A lone phenylalanine sits among leucines and alanines on the helical surface of our target, the UPF0352 protein CGSHiGG_07710 from Haemophilus influenzae. Against it lies a three-helix minibinder of 73 residues. All structures and binding effects here are computed, so none should be taken as an experimental result.

Target sequence: MAQHSKYSDAQLSAIVNDMIAVLEKHKAPVDLLLIALGNMASNLLTTSVPQTQREALAQAFSNSLINAVKTR

Starting binder: SVIIALVLLIIFTGIAIAVANGNTEEAKEKATEFAKKTIEKIEEKAGDDPDKLTPEDIQELFQDAFNFAKDLS

The predicted pose of the binder on its target:
């Protein structure tokens, strides 16, 4: 049994299942979810990305979000 | 990997809307498949070295994830 990815299908499926379980358990309204997700993205960038790369990665994330929502 | 974590975070937004609409099993199947394909793409382009991903590659990965989340809802 050879695995080409460092992440197994079982690990990934388990994470997705836990995401669903959290959402079903709390039934959090969309505005609360947006606040939480924004804080999580900010924390990832500030704790896990070197400062020299942080702005570029934040820009890529933001540009992609803006393109997806297409709101003025 | 931060890039994988951010992609998973984006996928989570699509799952949240799909679950609210009652499409939980569809969201599970589609989100798992998209995440798997995204991780495989990252590993094909960068192997063990995330620095091999260009800024353009990263923006495309995020763009695809946001579009996936929008389509999932």
């Amino acid at each position: 049994m050879a695995q080409h990815s460092k992440y197994s299908d079982a690990q990934l499926s388990a994470i997705v299942n836990d995401m669903i379980a959290v959402l079903e358990k709390h039934k959090a309204p969309v505005d609360l979810l947006l606040i939480a997700l924004g804080n999580m993205a900010s924390n990832l960038l500030t704790t896990s990305v070197p400062q020299t790369q942080r702005e570029a990665l934040a820009q890529a994330f933001s540009n992609s979000l803006i393109n997806a929502v297409k709101t003025r | 990997s931060v890039i994988i974590a951010l992609v998973l975070l984006i996928i989570f937004t699509g799952i949240a809307i799909a679950v609210a609409n009652g499409n939980t099993e569809e969201a599970k199947e589609k989100a798992t498949e998209f995440a798997k394909k995204t991780i495989e793409k990252i590993e094909e382009k960068a192997g063990d070295d995330p620095d091999k991903l260009t800024p353009e590659d990263i923006q495309e990965l995020f763009q695809d994830a946001f579009n996936f989340a929008k389509d999932l809802s």

Binder helix 1 covers hydrophobic target residues such as Leu23, Leu37 and Leu44. Helix 2 runs along the target's more polar N-terminal stretch, and helix 3 sets two phenylalanines against target Phe61. Each step edits the parent, meaning the best design so far.

I'm tempted to drop I15L+Q59E+N67D from the panel. Would that mean missing a better predicted binder?

Prediction: No, it binds about the same, and the parent stays. In helix 1, Leu15 lies against target Met19 and Ile20, whereas isoleucine meets target Leu23. In helix 3, Glu59 adds a hydrogen bond to target Asn63, while binder position 67 loses its faint touch on target Ala68. Binder Thr24 also loses its bond to target Glu24, so gains and losses may cancel.

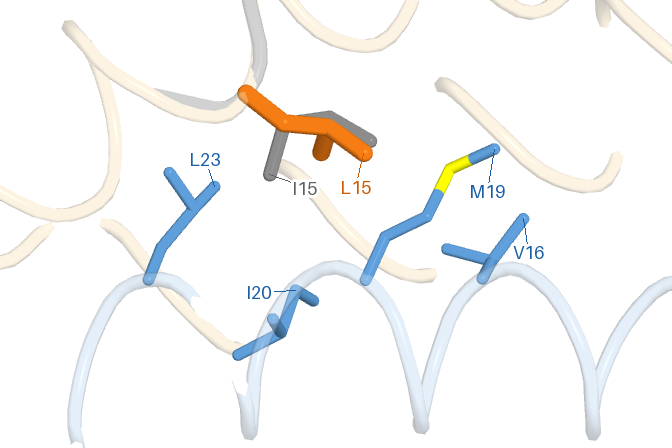
I15L beside target Val16, Met19, Ile20 and Leu23, with the old side chain gray, the new one orange and target residues blue. Only one of the repeated predictions is pictured each time, with dashes for its possible hydrogen bonds; a bond that most other predictions lack is treated as absent in the text.

Is the P55L variant expected to be a stronger binder?

Prediction: Yes, slightly stronger, and it becomes the parent. Pro55 in helix 3 has no lasting contact, but leucine reaches target Ala56. Nearby, binder Ile3 and Ile58 gain contact with target Leu57. The longer nonpolar side chain probably extends the edge of the hydrophobic interface.

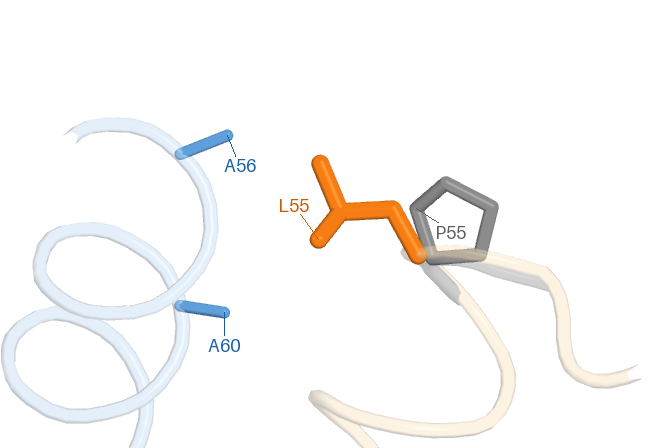
P55L beside target Ala56 and Ala60.

I need predicted binding at least as good as the parent's. Does I15L+T32I+Q59E clear that bar?

Prediction: Yes, it roughly matches the parent, though it does not replace it. In helix 2, Ile32 keeps target Ser13 and trades target Leu12 for Val16. Binder Leu15 similarly trades target Leu23 for Ile20, and binder Glu59 again bonds to target Asn63. Exchanging one hydrophobic neighbor for another seems to add little here.

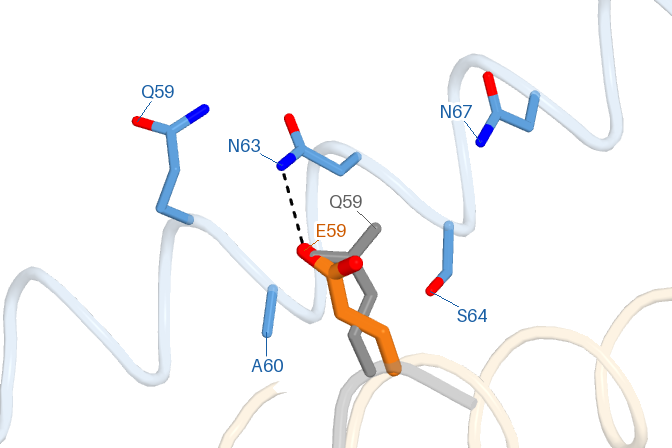
The binder's Q59E beside target Gln59, Ala60, Asn63, Ser64 and Asn67.

Suppose someone swaps in N67E. Would that be an upgrade for modelled binding?

Prediction: No, more of a wash, so the parent stands. Binder Asn67 only grazes target Ala68 and Arg72, and glutamate grazes just the alanine. An acid could pair with that arginine, but no salt bridge appears.

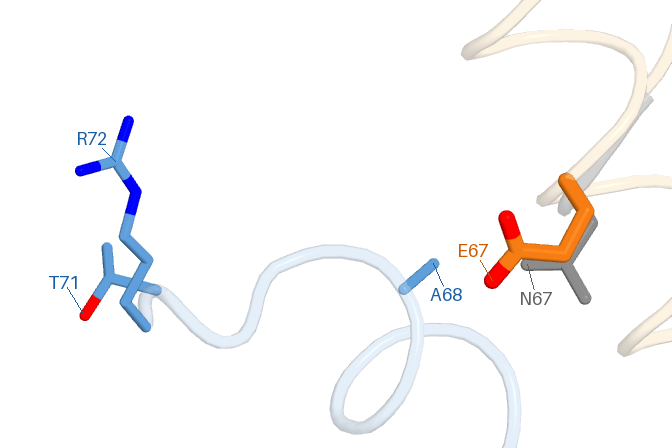
N67E beside target Ala68, Thr71 and Arg72.

If I leave T13A off the panel, do I miss a better predicted binder?

Prediction: Yes, keep it; it binds better and is the new parent. Thr13 in helix 1 rests against target Leu37, which alanine hardly reaches, so the contacts do not explain the gain. Alanine favors helices more than threonine does, and removing a hydroxyl from a hydrophobic patch may also help.

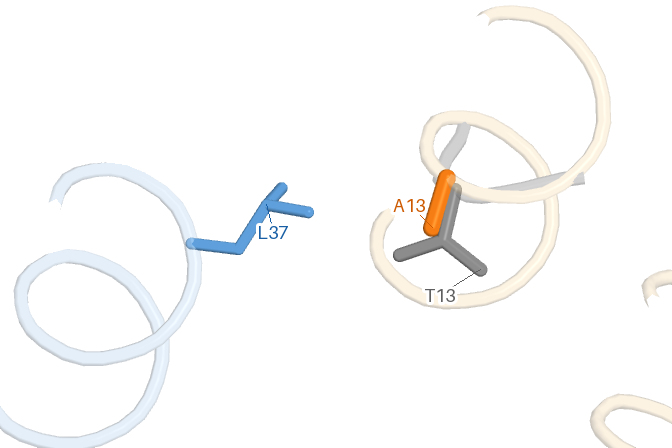
T13A beside target Leu37.

Is the I58W variant predicted to bind more strongly?

Prediction: No, it is weaker and is set aside. Both side chains at this helix 3 position touch target Leu57, so the large ring finds no new partner. Helix 1 gains some contacts but loses others, including binder Ile3 with target Leu57 and binder Leu6 with target Phe61. The extra bulk may disturb an already snug fit.

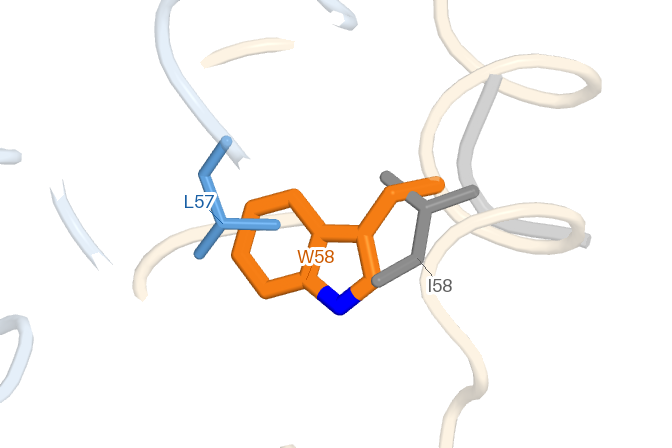
I58W beside target Leu57.

I need to at least equal the parent's predicted binding. Does Q59E alone manage that?

Prediction: Yes, it is about level, and the parent is unchanged. Binder residue 59 loses contact with target Ala60 but keeps its hydrogen bond to target Ser64. That bond uses the binder's backbone, which may be why either amide or acid will do.

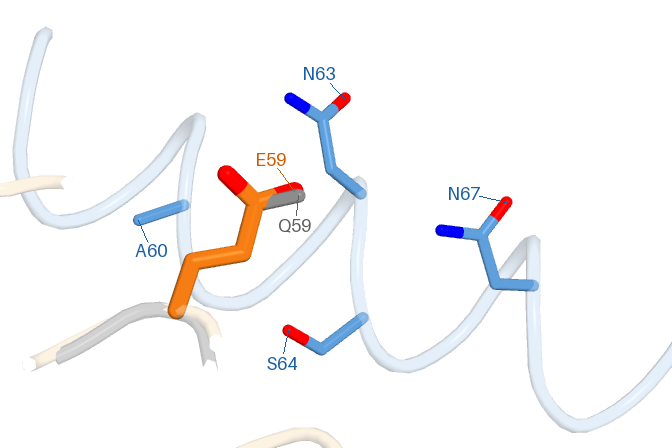
Q59E beside target Ala60, Asn63, Ser64 and Asn67.

Suppose we put in V2Q. Is that a predicted upgrade?

Prediction: No, a downgrade, so valine stays. At the start of helix 1, Val2 nestles against target Ser48 and Val49. Glutamine keeps both and adds a hydrogen bond to that serine's backbone, while binder Phe66 loses target Ala68. The new bond may not repay the cost of drawing a polar amide out of water.

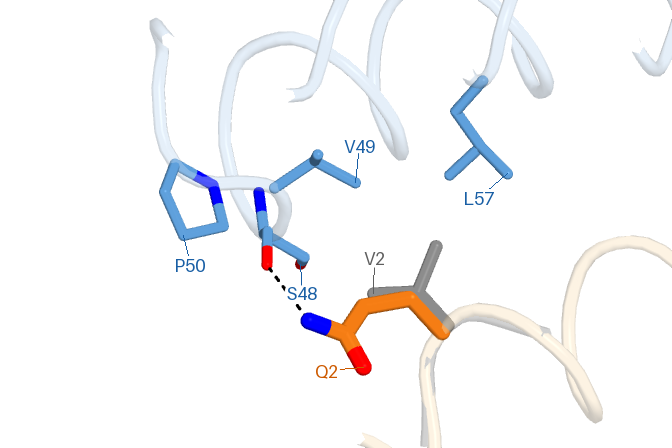
V2Q beside target Ser48, Val49, Pro50 and Leu57.

I'm tempted to skip T32Y. Would I be passing up better predicted binding?

Prediction: No, it binds about the same, and threonine stays. In this parent, binder Thr32 touches target Ser13, and tyrosine reaches target Leu12 as well. However, binder Ile15, Val19 and Thr24 all lose target Ile20, so packing seems to move more than it grows.

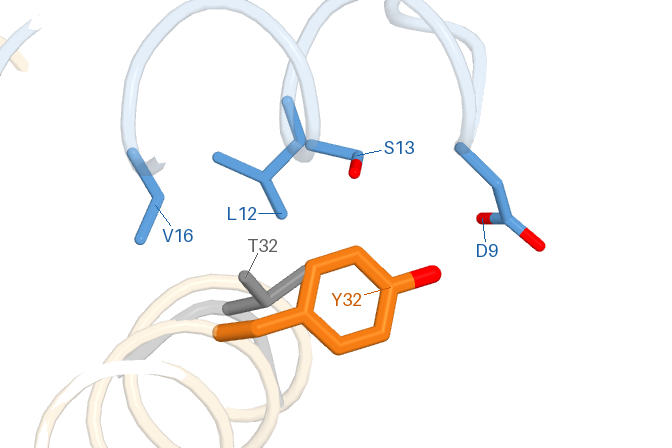
T32Y beside target Asp9, Leu12, Ser13 and Val16.

Is K36R+Q59E+K70L expected to be a stronger binder?

Prediction: Yes, stronger, and all three edits carry forward. In helix 2, Arg36 preserves lysine's salt bridge to target Asp9 and its contact with target Leu12. Near the end of helix 3, Leu70 replaces a hydrogen bond to the backbone of target Ala68 with packing on that residue, and still touches target Arg72. Removing a positive charge beside that arginine could help. Binder Glu59 keeps the same partners and is neutral alone, which points toward the other two edits without separating them.

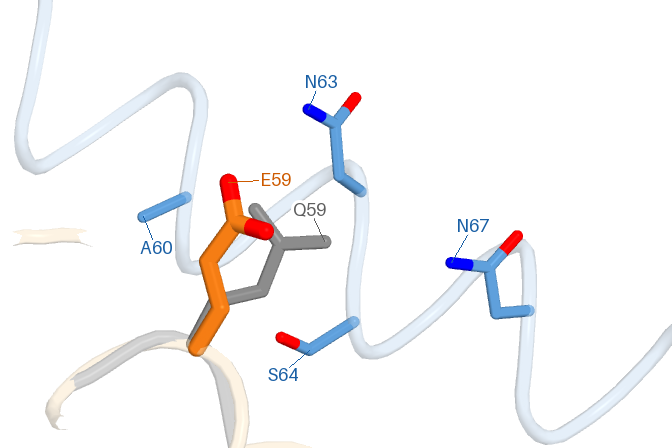
Q59E with target Ala60, Asn63, Ser64 and Asn67 around it.

I want modelled binding no worse than the parent's. Does T32I+I39L+N67E clear that bar?

Prediction: No, it falls short and is not kept. Binder Ile32 again trades target Leu12 for Val16. Leu39 in helix 2 retains target Tyr7 and Leu12, and binder Glu67 engages target Ala68 and Arg72. Meanwhile, binder Arg36 loses target Leu12, and binder Glu43 loses its hydrogen bond to target Ser5. Helix 2 may sit less well, though no single edit can be blamed.

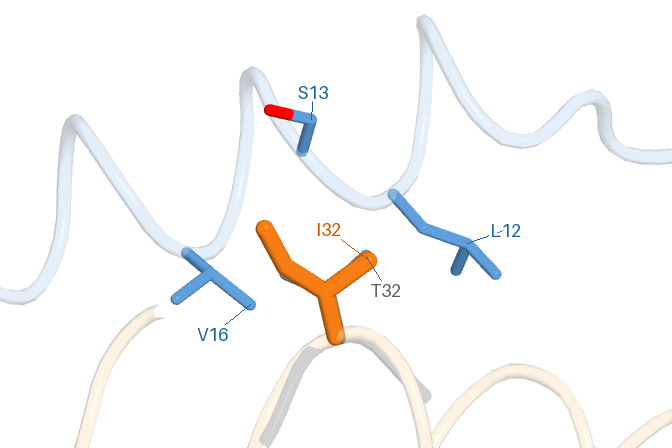
T32I beside target Leu12, Ser13 and Val16.

Suppose someone swaps in I15L+E40D+N67E. Would predicted binding improve?

Prediction: Yes, an upgrade, and this becomes the parent. Binder Leu15 keeps target Met19 and Ile20 but releases Leu23, and binder Glu67 settles against target Ala68. Asp40 in helix 2 just brushes target Ser5, where glutamate has no steady partner. Binder Arg36 gains a hydrogen bond to that serine, and binder Leu8 meets target Met19. Earlier variants containing I15L or N67E bring no gain, so the benefit may depend on E40D or on this particular combination.

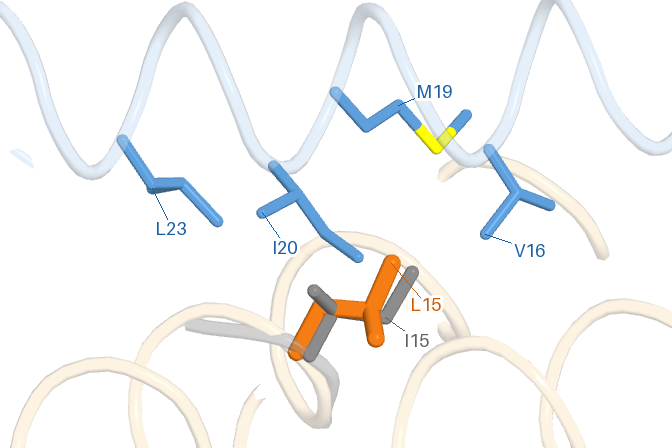
I15L beside target Val16, Met19, Ile20 and Leu23.

If I drop E43T+Q63N+L70W from the panel, do I lose a better predicted binder?

Prediction: No, drop it; binding declines slightly. Glu43 in helix 2 hydrogen-bonds to target Ser5 and the backbone of target Lys6, and the shorter threonine holds neither. In helix 3, Asn63 adds a hydrogen bond to target Ser64, while binder Trp70 keeps target Arg72 but loses leucine's contacts with target Ala68 and Val69. The losses plausibly outweigh the new bond.

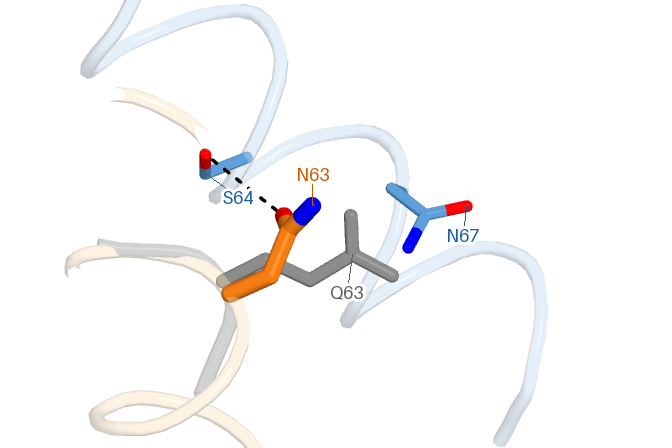
Q63N beside target Ser64 and Asn67.

Is E43N, on its own, predicted to bind more strongly?

Prediction: No, it is weaker, so glutamate stays. Asparagine loses the bonds to target Ser5 and Lys6 and merely skims target His4. Binder Arg36 also loses its bond to that serine. This single edit suggests that glutamate's reach, and perhaps its charge, helps hold the target's N-terminal loop.

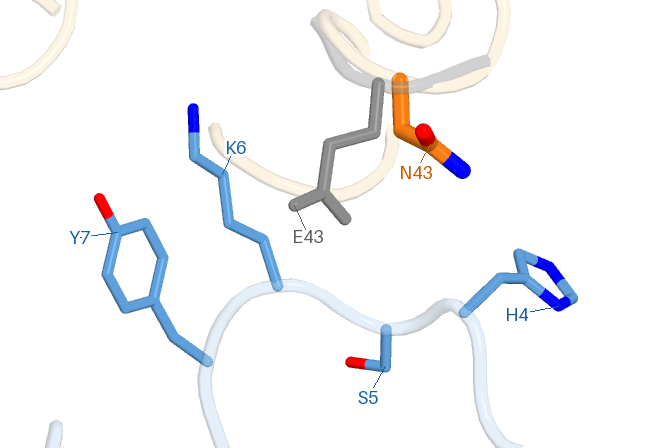
E43N beside target His4, Ser5, Lys6 and Tyr7.

I need a variant expected to bind at least as well as the parent. Does A16L+I58W+F62L qualify?

Prediction: No, it falls short and is discarded. In helix 1, Leu16 reaches beyond target Leu23 to Val30, Leu33 and Leu34. Binder Trp58 still meets only target Leu57, while shrinking binder Phe62 to leucine gives up target Leu57 and Ala60, leaving Phe61. Since I58W is unfavorable alone on an earlier parent, it may contribute here, and the other two edits cannot be judged separately.

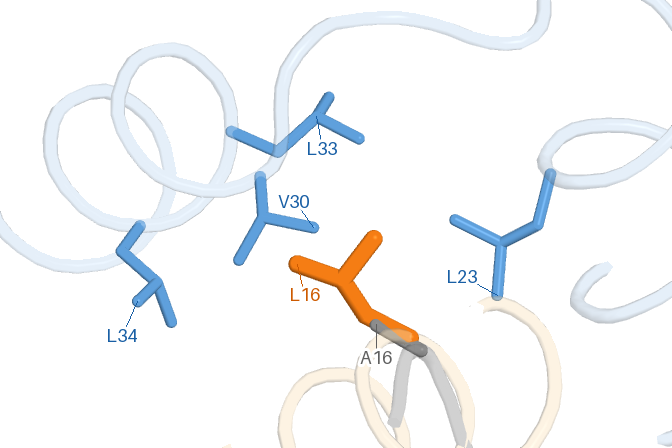
A16L beside target Leu23, Val30, Leu33 and Leu34.

Suppose we swap in F12L. Would that upgrade the computed binding?

Prediction: No, it is a wash, and phenylalanine stays. At this helix 1 position, both side chains contact target Met19, Leu23 and Leu37. The patch appears to accept a sizeable hydrophobic group with or without a ring.

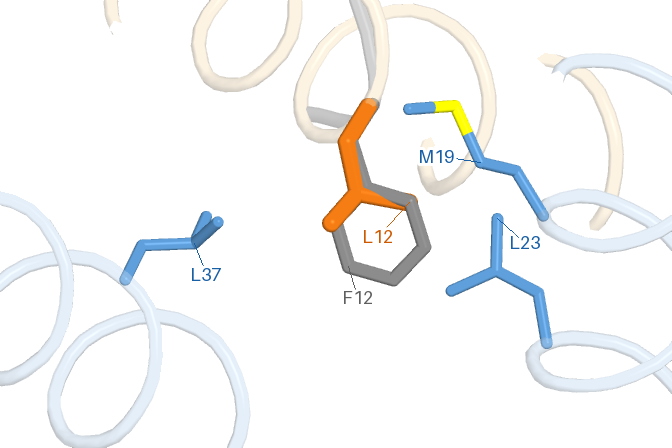
F12L beside target Met19, Leu23 and Leu37.

The best design overall carries T13A+I15L+K36R+E40D+P55L+Q59E+N67E+K70L. It is predicted to bind far better than the start, and its interface is modelled with confidence.

Final binder: SVIIALVLLIIFAGLAIAVANGNTEEAKEKATEFARKTIDKIEEKAGDDPDKLTLEDIEELFQDAFEFALDLS

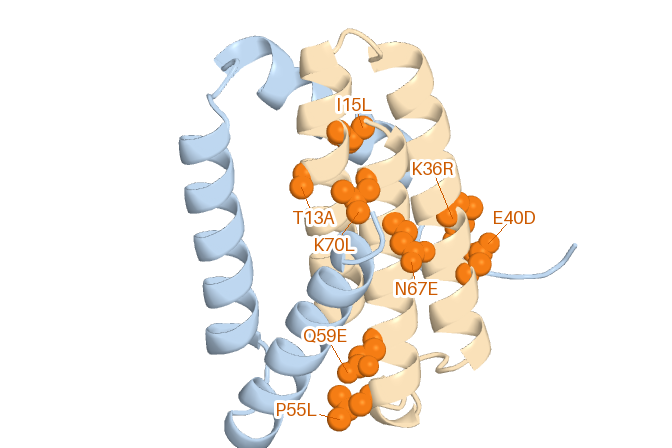
The final complex, with the target pale blue, the binder pale orange and side chains that differ from the start as orange spheres.

For this target, the predictions favor a broad hydrophobic face. Binder Leu6, Ile10, Phe62 and Phe66 surround target Phe61, while binder Leu9, Phe12, Leu15 and Val19 together cover target Met19, Ile20, Leu23 and Leu37. Much of that core is inferred from contacts alone. On the binder, position 12 takes phenylalanine or leucine, position 13 prefers small alanine to threonine, and the edges suit nonpolar side chains: valine at 2, leucine at 55 and, as part of a combination, leucine at 70.

At the target's N-terminal end, the predictions favor long polar side chains, with a positive residue at binder position 36 for target Asp9 and glutamate at binder position 43 for target Ser5 and Lys6. They argue against shortening that glutamate, placing tryptophan at binder position 58 or glutamine at position 2, and assuming that an added contact must mean a better design.